Client: The target is large ribosomal subunit protein eL33 from Methanopyrus kandleri: MSEVKRGVIVNYRMGRHTQDPRQCIIEFEGVESRSEAAQLIGKEVIWKHPETGKVIRGKVVDTHGNNGAVRVRFERGLPGQALGTEVTLK

The starting antibody Fv, numbered sequentially along each chain, is: VH: QVQLVQSGAEVKKPGASVKVSCKGSGYTFTRYFMHWVRQAPGQRLEWIGEILPHLNLEKYNQKFKGRVTLTVDISASTAYMELSSLRSEDTAVYYCARTDPIKFSGSYEFIWGQGTLVTVSS VL: DVVMTQSPLSLPVTPGEPASISCRSSQSLLDEVGIANLNWYLQKPGQSPQLLIYGVSNRASGVPDRFSGSGSGTDFTLKISRVEAEDVGVYYCMQSLFSPITFGQGTKVEIK

The predicted pose of the binder on its target:
């Protein structure tokens, strides 16, 4: 499994029944299957605000679906404009 | 095998537009950023922008903002770069390039298309 | 934009002799995970660029060990211990940490 660096936040749950509002769905470049995504569980994820440079840290907690996405739990909720922004896998 | 095949050379007049295509094969087209880079004769490589296909997430070098549009056709696994209001300074070889992660490094290399010469002349 | 400055811009060499190319960035290229995002490419005549060195000092697959990279932060060096005829072309440093991605001016290496 190649180690990957860039991911994109593709969803985060702000729904009425959200159990953990700090969780986001992230797709990492080159990670295409559930088995590949599972290898990322436990790795640290860095979100950097595109304008201010503020850093929020998270951790891959599970796979999401069968196409390589992961679920990441951040130390705090990301701003509402974080969809489509980049993260770095540490 | 991963392969990027670009459209053929183009000759354009100043003020026109050009649209260069880049067809990807051998990989899952939507899971990798596609980059565009150009090289004018005798000059450095110059990054134009990038797009992530299934999300249409685009970044542009501000030097080209307003004149360049990156698009994709997912069903055809093809990326496009359109550059408008052409000037003679836009004469260059235009490359598409996909990132390819390098194992155990946190780095990547580019997998390049063959290049497309765009000539802008009166 | 991060400015990448190479020196020299032209480097005529005698086969068998060493060569050294420097690259300076206007900002530190160390990312949040501790990886320095400085790469070296070689563009041989008539070809697209090919990766030589990634992450400052790591040789890409198939690159001979006569090529080595070093540096830190903002100052980087590519060395060729003994130049061969196949090494002619234009060498570029590239940073990929900051948008836009930027390249050095290129160093044309040619046989005297």
């Amino acid at each position: 499994m190649s180690e990957v660096k860039r991911g994109v936040i593709v969803n985060y749950r702000m729904g009425r029944h959200t159990q953990d509002p700090r969780q986001c769905i992230i797709e990492f470049e080159g990670v295409e299957s559930r088995s590949e995504a599972a290898q990322l569980i436990g790795k640290e994820v860095i979100w950097k605000h595109p304008e201010t440079g503020k850093v929020i840290r998270g951790k891959v907690v599970d796979t999401h679906g069968n196409n390589g996405a992961v679920r990441v739990r951040f130390e705090r909720g990301l701003p509402g404009q974080a969809l489509g922004t980049e993260v770095t896998l540490k | 095998q991963v392969q990027l095949v670009q459209s053929g050379a183009e000759v354009k007049k100043p003020g026109a537009s050009v649209k260069v295509s880049c067809k990807g094969s051998g990989y899952t087209f939507t899971r990798y950023f596609m980059h565009w880079v150009r090289q004018a004769p005798g000059q450095r490589l110059e990054w134009i922008g990038e797009i992530l296909p299934h999300l249409n997430l685009e970044k542009y070098n501000q030097k080209f903002k307003g004149r360049v549009t990156l698009t994709v056709d997912i069903s055809a696994s093809t990326a496009y770069m359109e550059l408008s209001s052409l000037r003679s300074e836009d004469t260059a070889v235009y490359y598409c390039a996909r990132t390819d992660p390098i194992k155990f490094s946190g780095s990547y290399e580019f997998i390049w298309g063959q290049g497309t010469l765009v000539t802008v002349s009166s | 934009d991060v400015v990448m400055t190479q020196s020299p811009l032209s480097l005529p060499v005698t086969p068998g002799e060493p060569a050294s190319i420097s690259c300076r960035s206007s900002q530190s290229l160390l990312d949040e995970v501790g990886i320095a995002n400085l790469n070296w490419y070689l563009q041989k005549p008539g070809q697209s660029p090919q990766l030589l060195i990634y992450g400052v000092s790591n040789r890409a697959s198939g690159v001979p060990d006569r090529f080595s990279g070093s540096g830190s932060g903002t100052d980087f060096t590519l060395k060729i211990s003994r130049v061969e005829a196949e090494d002619v072309g234009v060498y570029y440093c590239m940073q990929s940490l900051f948008s836009p991605i930027t390249f050095g001016q290129g160093t044309k290496v040619e046989i005297k």

Consultant: All the structures and binding effects discussed here are computed predictions rather than measurements.

Client: What happens with heavy L52Y and heavy F104G?

Consultant: The variant ranks far higher than the start and becomes the running best. In CDR-H2, tyrosine keeps leucine's contact with target V8 and adds a hydrogen bond to target E27, plausibly because a ring tipped with a hydroxyl suits adjoining nonpolar and acidic surfaces. Heavy 104, in CDR-H3, only grazes the target before and after. Neither mutation can take sole credit.

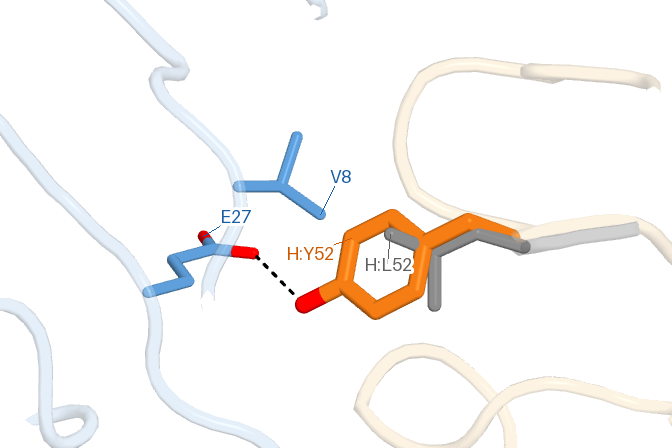
Heavy L52Y beside target V8 and E27, with the old side chain gray, the new one orange and target residues blue. The close-ups each come from a single predicted structure, whose polar contacts are dashed; the text counts only contacts that most of the models share.

Client: And heavy R31T with heavy K103R?

Consultant: It ranks far lower. Heavy R31, in CDR-H1, forms a salt bridge with target E27 and hydrogen bonds to the backbone of target G30, V31 and N67, while heavy K103 rests against target E3. Threonine lacks arginine's reach and charge, which may matter, but the new complex cannot be modelled reliably.

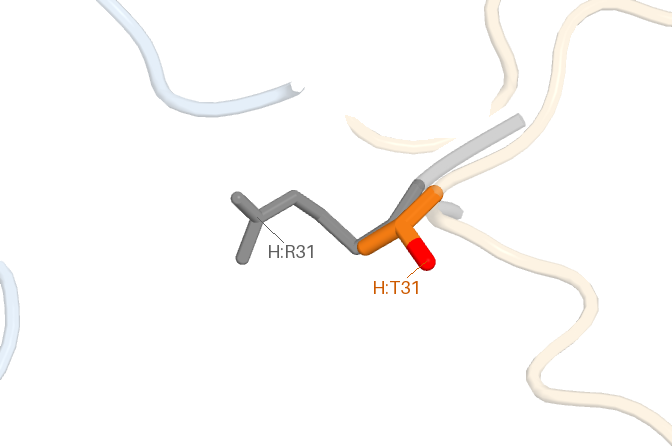
Heavy R31T, with the old binder laid onto the new pose.

Client: What about heavy R31K with light E32I?

Consultant: The predicted effect is strongly negative. Lysine keeps the salt bridge to target E27 but loses the bond to the target V31 backbone. In CDR-L1, isoleucine gives up glutamate's contact with target K48 and merely brushes target V55. These changes don't readily explain so large a drop.

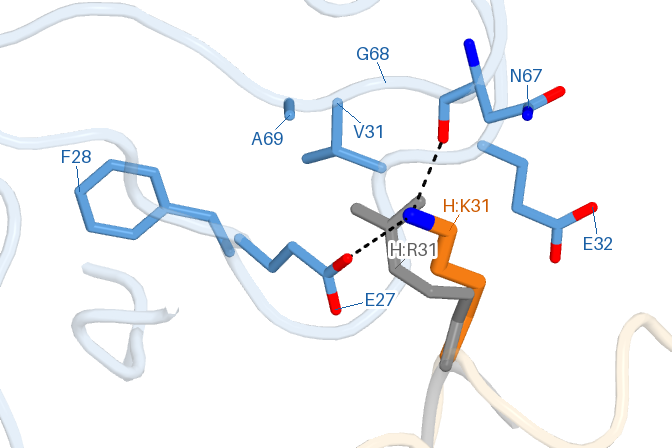
Heavy R31K among target residues including E27, V31, E32 and N67.

Client: How do heavy H54S and light E32S fare?

Consultant: The ranking hardly moves. Serine at heavy 54 hydrogen-bonds to target E27 as histidine does, though without the packing. Light S32 has no stable target contact, which suggests that touching target K48 is dispensable.

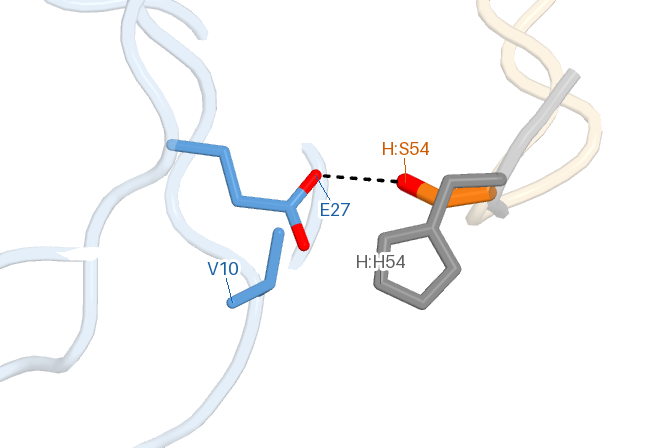
Heavy H54S with target V10 and E27.

Client: And heavy T28H together with heavy H54R?

Consultant: It ranks about level with the running best. Histidine at heavy 28 reproduces threonine's hydrogen bond and packing with target E32. Arginine at heavy 54 turns the hydrogen bond to target E27 into a salt bridge, perhaps adding little because heavy R31 already pairs with that charge.

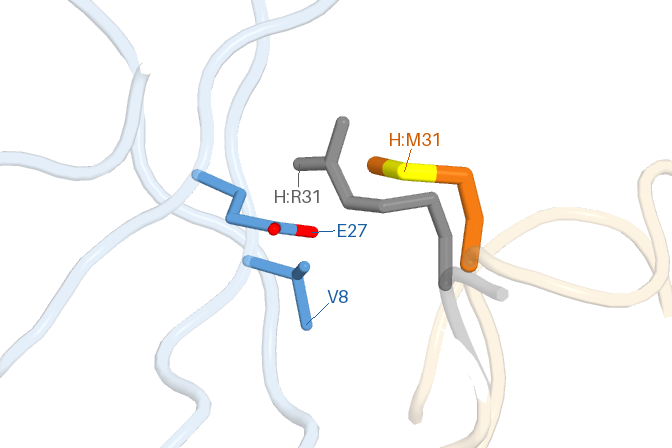
Heavy H54R with target V10 and E27.

Client: What comes of heavy R31M with heavy G106M?

Consultant: This one ranks far lower, and its placement on the target is too uncertain to read contacts from. Methionine is long but cannot replace arginine's salt bridge to target E27. Heavy G106 skims target V4, and a side chain there could also disturb CDR-H3.

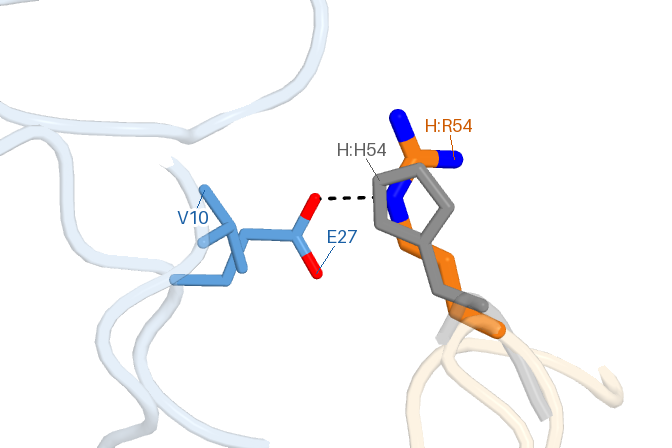
Heavy R31M near target V8 and E27, with the old binder laid onto the new pose.

Client: What do light I35Y and light S99F do?

Consultant: The predicted effect is slightly positive, and both join the running best. Light 35, in CDR-L1, loses isoleucine's contact with target V4, while light 99, in CDR-L3, goes from no stable contact to a glancing one with target R6. The contacts leave the gain unexplained.

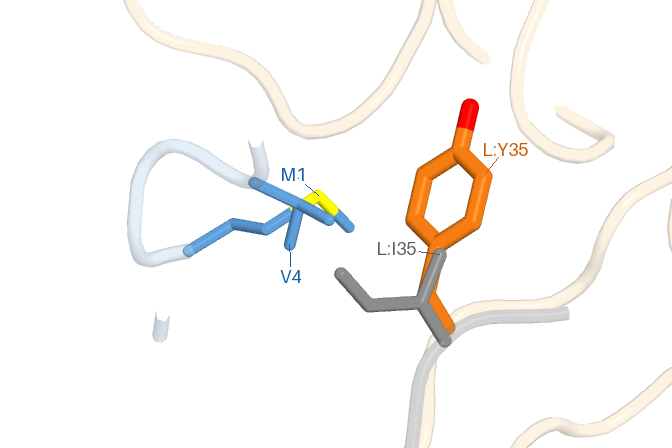
Light I35Y with target M1 and V4.

Client: On that background, how about heavy R31K with heavy Y108A?

Consultant: The predicted effect is neutral. Lysine retains the bridge to target E27 and the bond to the target N67 backbone, and trades a backbone bond with target V31 for one with G30. Heavy 108, in CDR-H3, makes no lasting contact as either tyrosine or alanine.

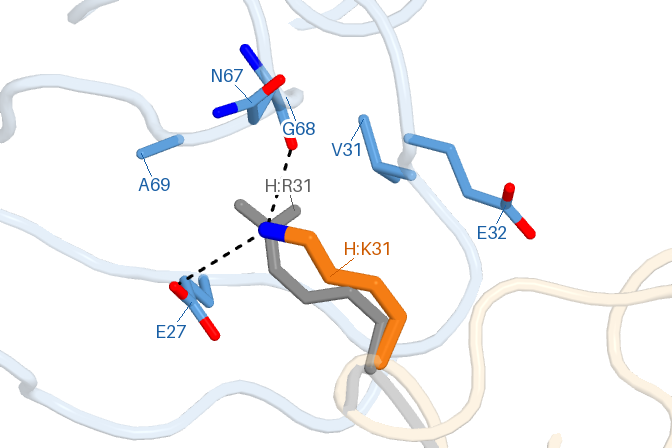
Heavy R31K beside target E27, V31, E32 and N67.

Client: And heavy L57S with light V33Y?

Consultant: It ranks about the same, so neither is kept. In CDR-H2, serine replaces leucine's packing against target G84 with a hydrogen bond to that backbone. In CDR-L1, valine touches only target K90, whereas tyrosine hydrogen-bonds to it and also reaches target M1 and V4. The mutations could both be neutral, or could cancel.

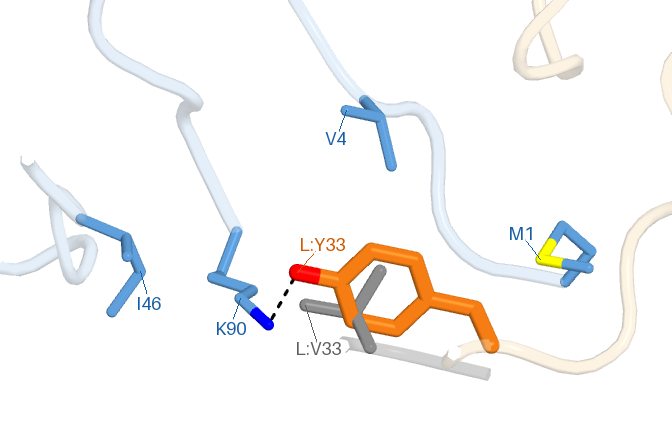
Light V33Y with target M1, V4, I46 and K90.

Client: What if heavy R31K comes with heavy P101V?

Consultant: There is no real change in rank. Lysine again holds target E27 while releasing the target V31 backbone. In CDR-H3, proline grazes target E29, and valine extends that to target S2, E3 and V4, probably too faintly to matter.

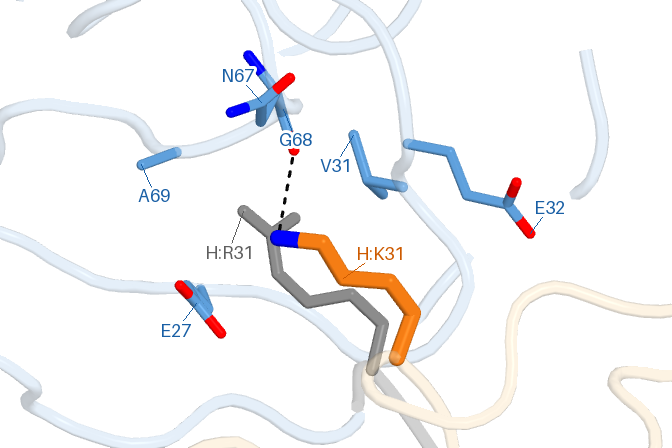
Heavy R31K near target E27, V31, E32 and N67.

Client: And heavy R31K with heavy P101L?

Consultant: That also ranks level. Leucine settles against target K5 in place of proline's slight touch on target E29, and lysine preserves the bridge to target E27. Heavy T28 and Y32 each lose some packing, which might offset the new contact.

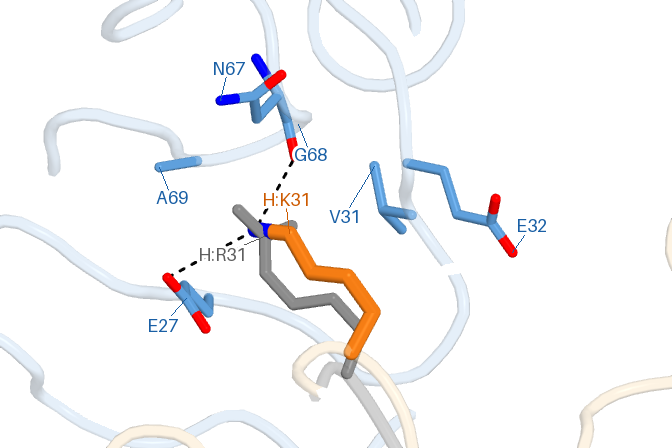
Heavy R31K with target E27, V31, E32 and N67 through A69.

Client: How does heavy R31W with heavy G106L do?

Consultant: The predicted effect is large and negative, with no trustworthy binding geometry. Tryptophan cannot supply arginine's charge to target E27, and leucine adds bulk where glycine skims target V4. Every uncharged replacement of heavy R31 accompanies a steep fall, which points to the charge, although each comes with a CDR-H3 mutation.

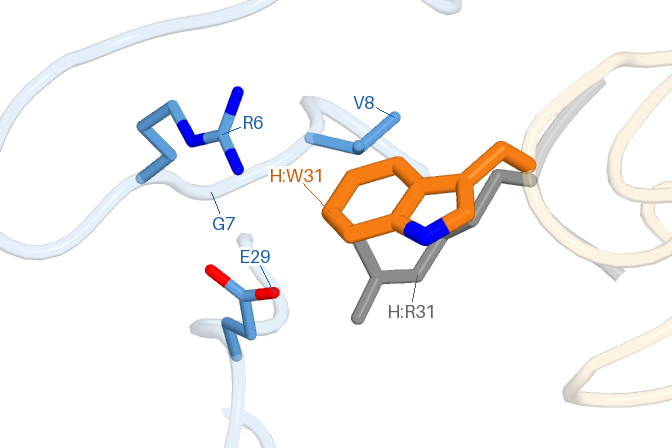
Heavy R31W near target R6, G7, V8 and E29, with the old binder laid onto the new pose.

Client: What about combining heavy R31K and heavy H54S?

Consultant: The rank is essentially unchanged. Here lysine loses the salt bridge to target E27, and serine loses histidine's hydrogen bond to it. Heavy K31 does bond to the backbone of target G30 and N67, so the bridge alone seems not to explain this position's role.

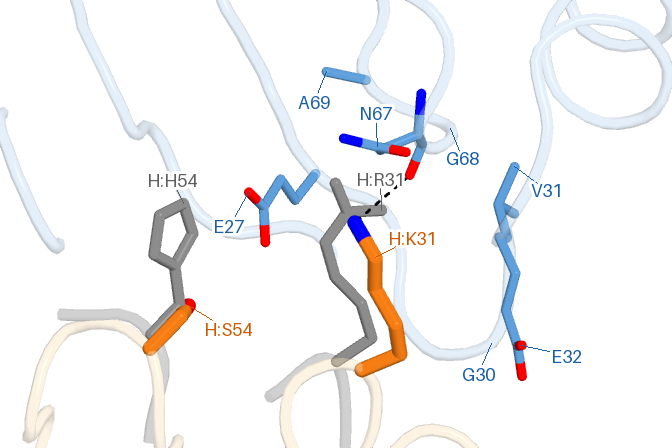
Heavy R31K and heavy H54S with target E27, G30, V31, E32 and N67.

Client: And heavy E109L with light V33Y?

Consultant: This variant ranks higher and becomes the running best. Tyrosine keeps valine's contact with target K90, lies against target V4 and hydrogen-bonds to target T88. Heavy 109, in CDR-H3, has no stable target contact either way. The ring's wider reach is a plausible contributor, but removing the glutamate could help indirectly.

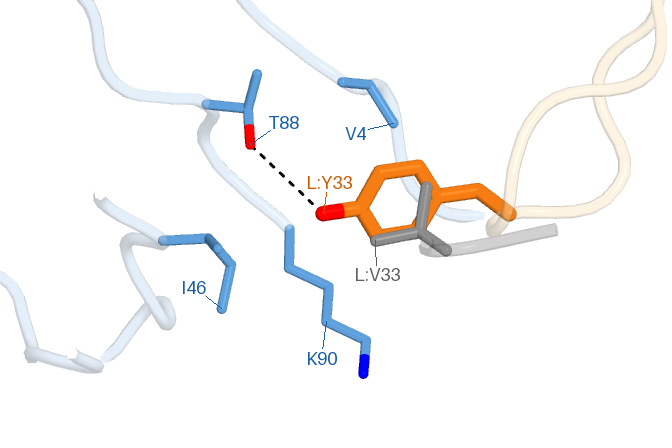
Light V33Y with target V4, I46, T88 and K90.

Client: From there, what do heavy R31K and light Y33F give?

Consultant: A slightly lower rank. Phenylalanine still lies against target V4 and K90 and adds I46, but has no hydroxyl for target T88. Lysine drops arginine's bond to the target V31 backbone. Either lost hydrogen bond could account for the small cost.

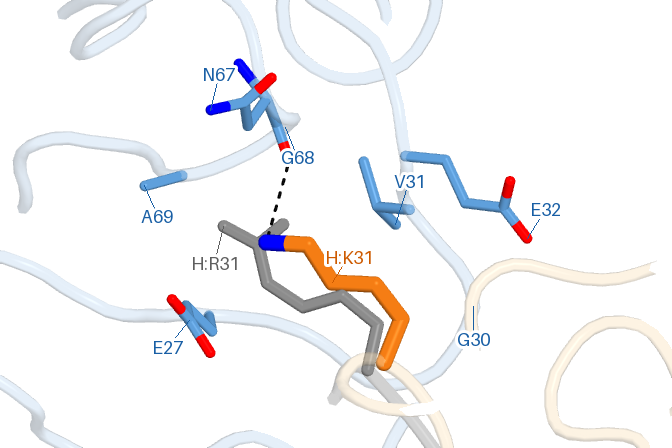
Heavy R31K beside target E27, G30, V31, E32 and N67.

Client: How about heavy R31K with heavy L57S?

Consultant: The predicted effect is negative. Leucine now nestles against target V8 and G84, whereas serine offers only a hydrogen bond to the G84 backbone. Lysine again misses target V31, and heavy T28 and Y32 lose their packing against target E32, so the cost may be shared.

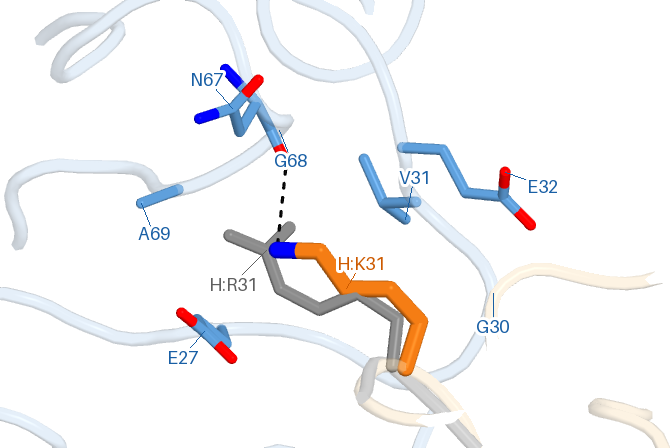
Heavy R31K among target E27, G30, V31, E32 and N67.

Client: And heavy L55I with heavy L57S?

Consultant: It ranks lower. Isoleucine at heavy 55 keeps the contact with target V10 and adds V8, while serine again exchanges packing on target V8 and G84 for a hydrogen bond. Heavy L57S is common to both declines, suggesting that this patch prefers a nonpolar side chain. Light V33Y may mask that cost in their earlier pairing.

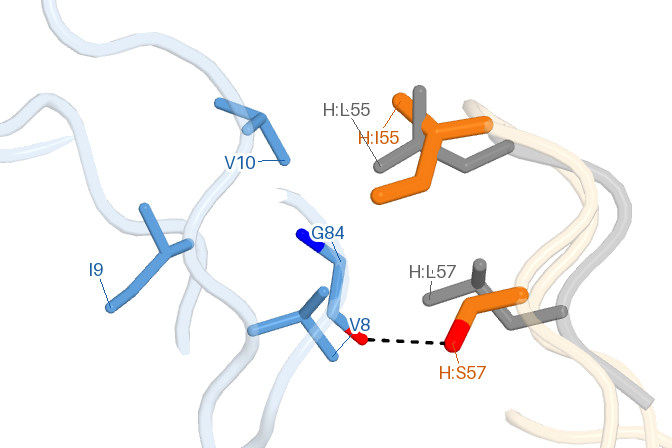
Heavy L55I and heavy L57S with target V8, I9, V10 and G84.

Client: What happens with heavy F33H and heavy I102Y?

Consultant: The predicted effect is negligible. In CDR-H1, histidine stays against target R6 and swaps phenylalanine's packing on target V8 and E29 for side-chain hydrogen bonds to R6 and E29, possibly an even trade. Tyrosine at heavy 102 loses only isoleucine's faint contacts with target E3 and K5.

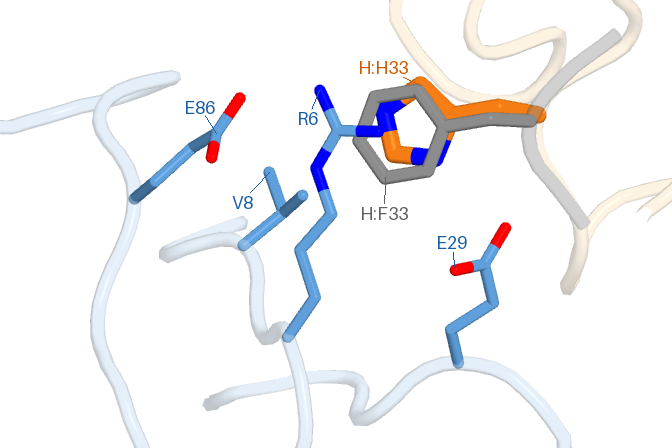
Heavy F33H with target R6, V8, E29 and E86.

Client: Which design is best overall?

Consultant: The one carrying heavy L52Y, F104G and E109L with light V33Y, I35Y and S99F. It ranks far higher than the start, and its interface is predicted with confidence. Its sequence is: VH: QVQLVQSGAEVKKPGASVKVSCKGSGYTFTRYFMHWVRQAPGQRLEWIGEIYPHLNLEKYNQKFKGRVTLTVDISASTAYMELSSLRSEDTAVYYCARTDPIKGSGSYLFIWGQGTLVTVSS VL: DVVMTQSPLSLPVTPGEPASISCRSSQSLLDEYGYANLNWYLQKPGQSPQLLIYGVSNRASGVPDRFSGSGSGTDFTLKISRVEAEDVGVYYCMQSLFFPITFGQGTKVEIK

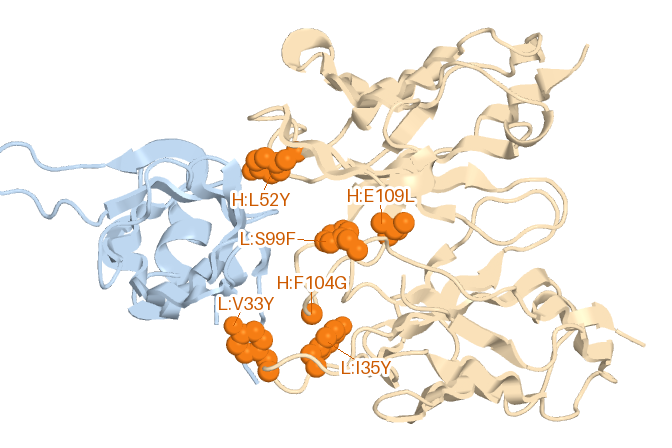
The final complex, with the target pale blue, the binder pale orange and side chains that differ from the start as orange spheres.

Client: So what does this target want from a binder?

Consultant: The predictions favor hydrogen-bond donors and positive charge facing target E27, E29 and E32. Arginine at heavy 31 looks safest, as it reaches both target E27 and the neighboring backbone. Lysine is often tolerated, but no variant containing it ranks higher. Heavy T28 and Y32 bond to target E32, and heavy T99 to target E29.

They also favor tyrosines that both pack and hydrogen-bond: at heavy 52 against target V8 and E27, and at light 33 against target V4, K90 and T88. Nonpolar side chains at heavy 55 and 57 cover target V8, V10 and G84, and a ring at heavy 33 meets target R6. Heavy 54 accepts histidine, serine or arginine. Heavy E50 and K59 form salt bridges with target R6 and E86, though no variant tests them.

The predictions argue against uncharged residues at heavy 31 and serine at heavy 57, and suggest caution with bulk at heavy 106 or isoleucine at light 32. Because the mutations all come in pairs, each of these preferences remains an inference.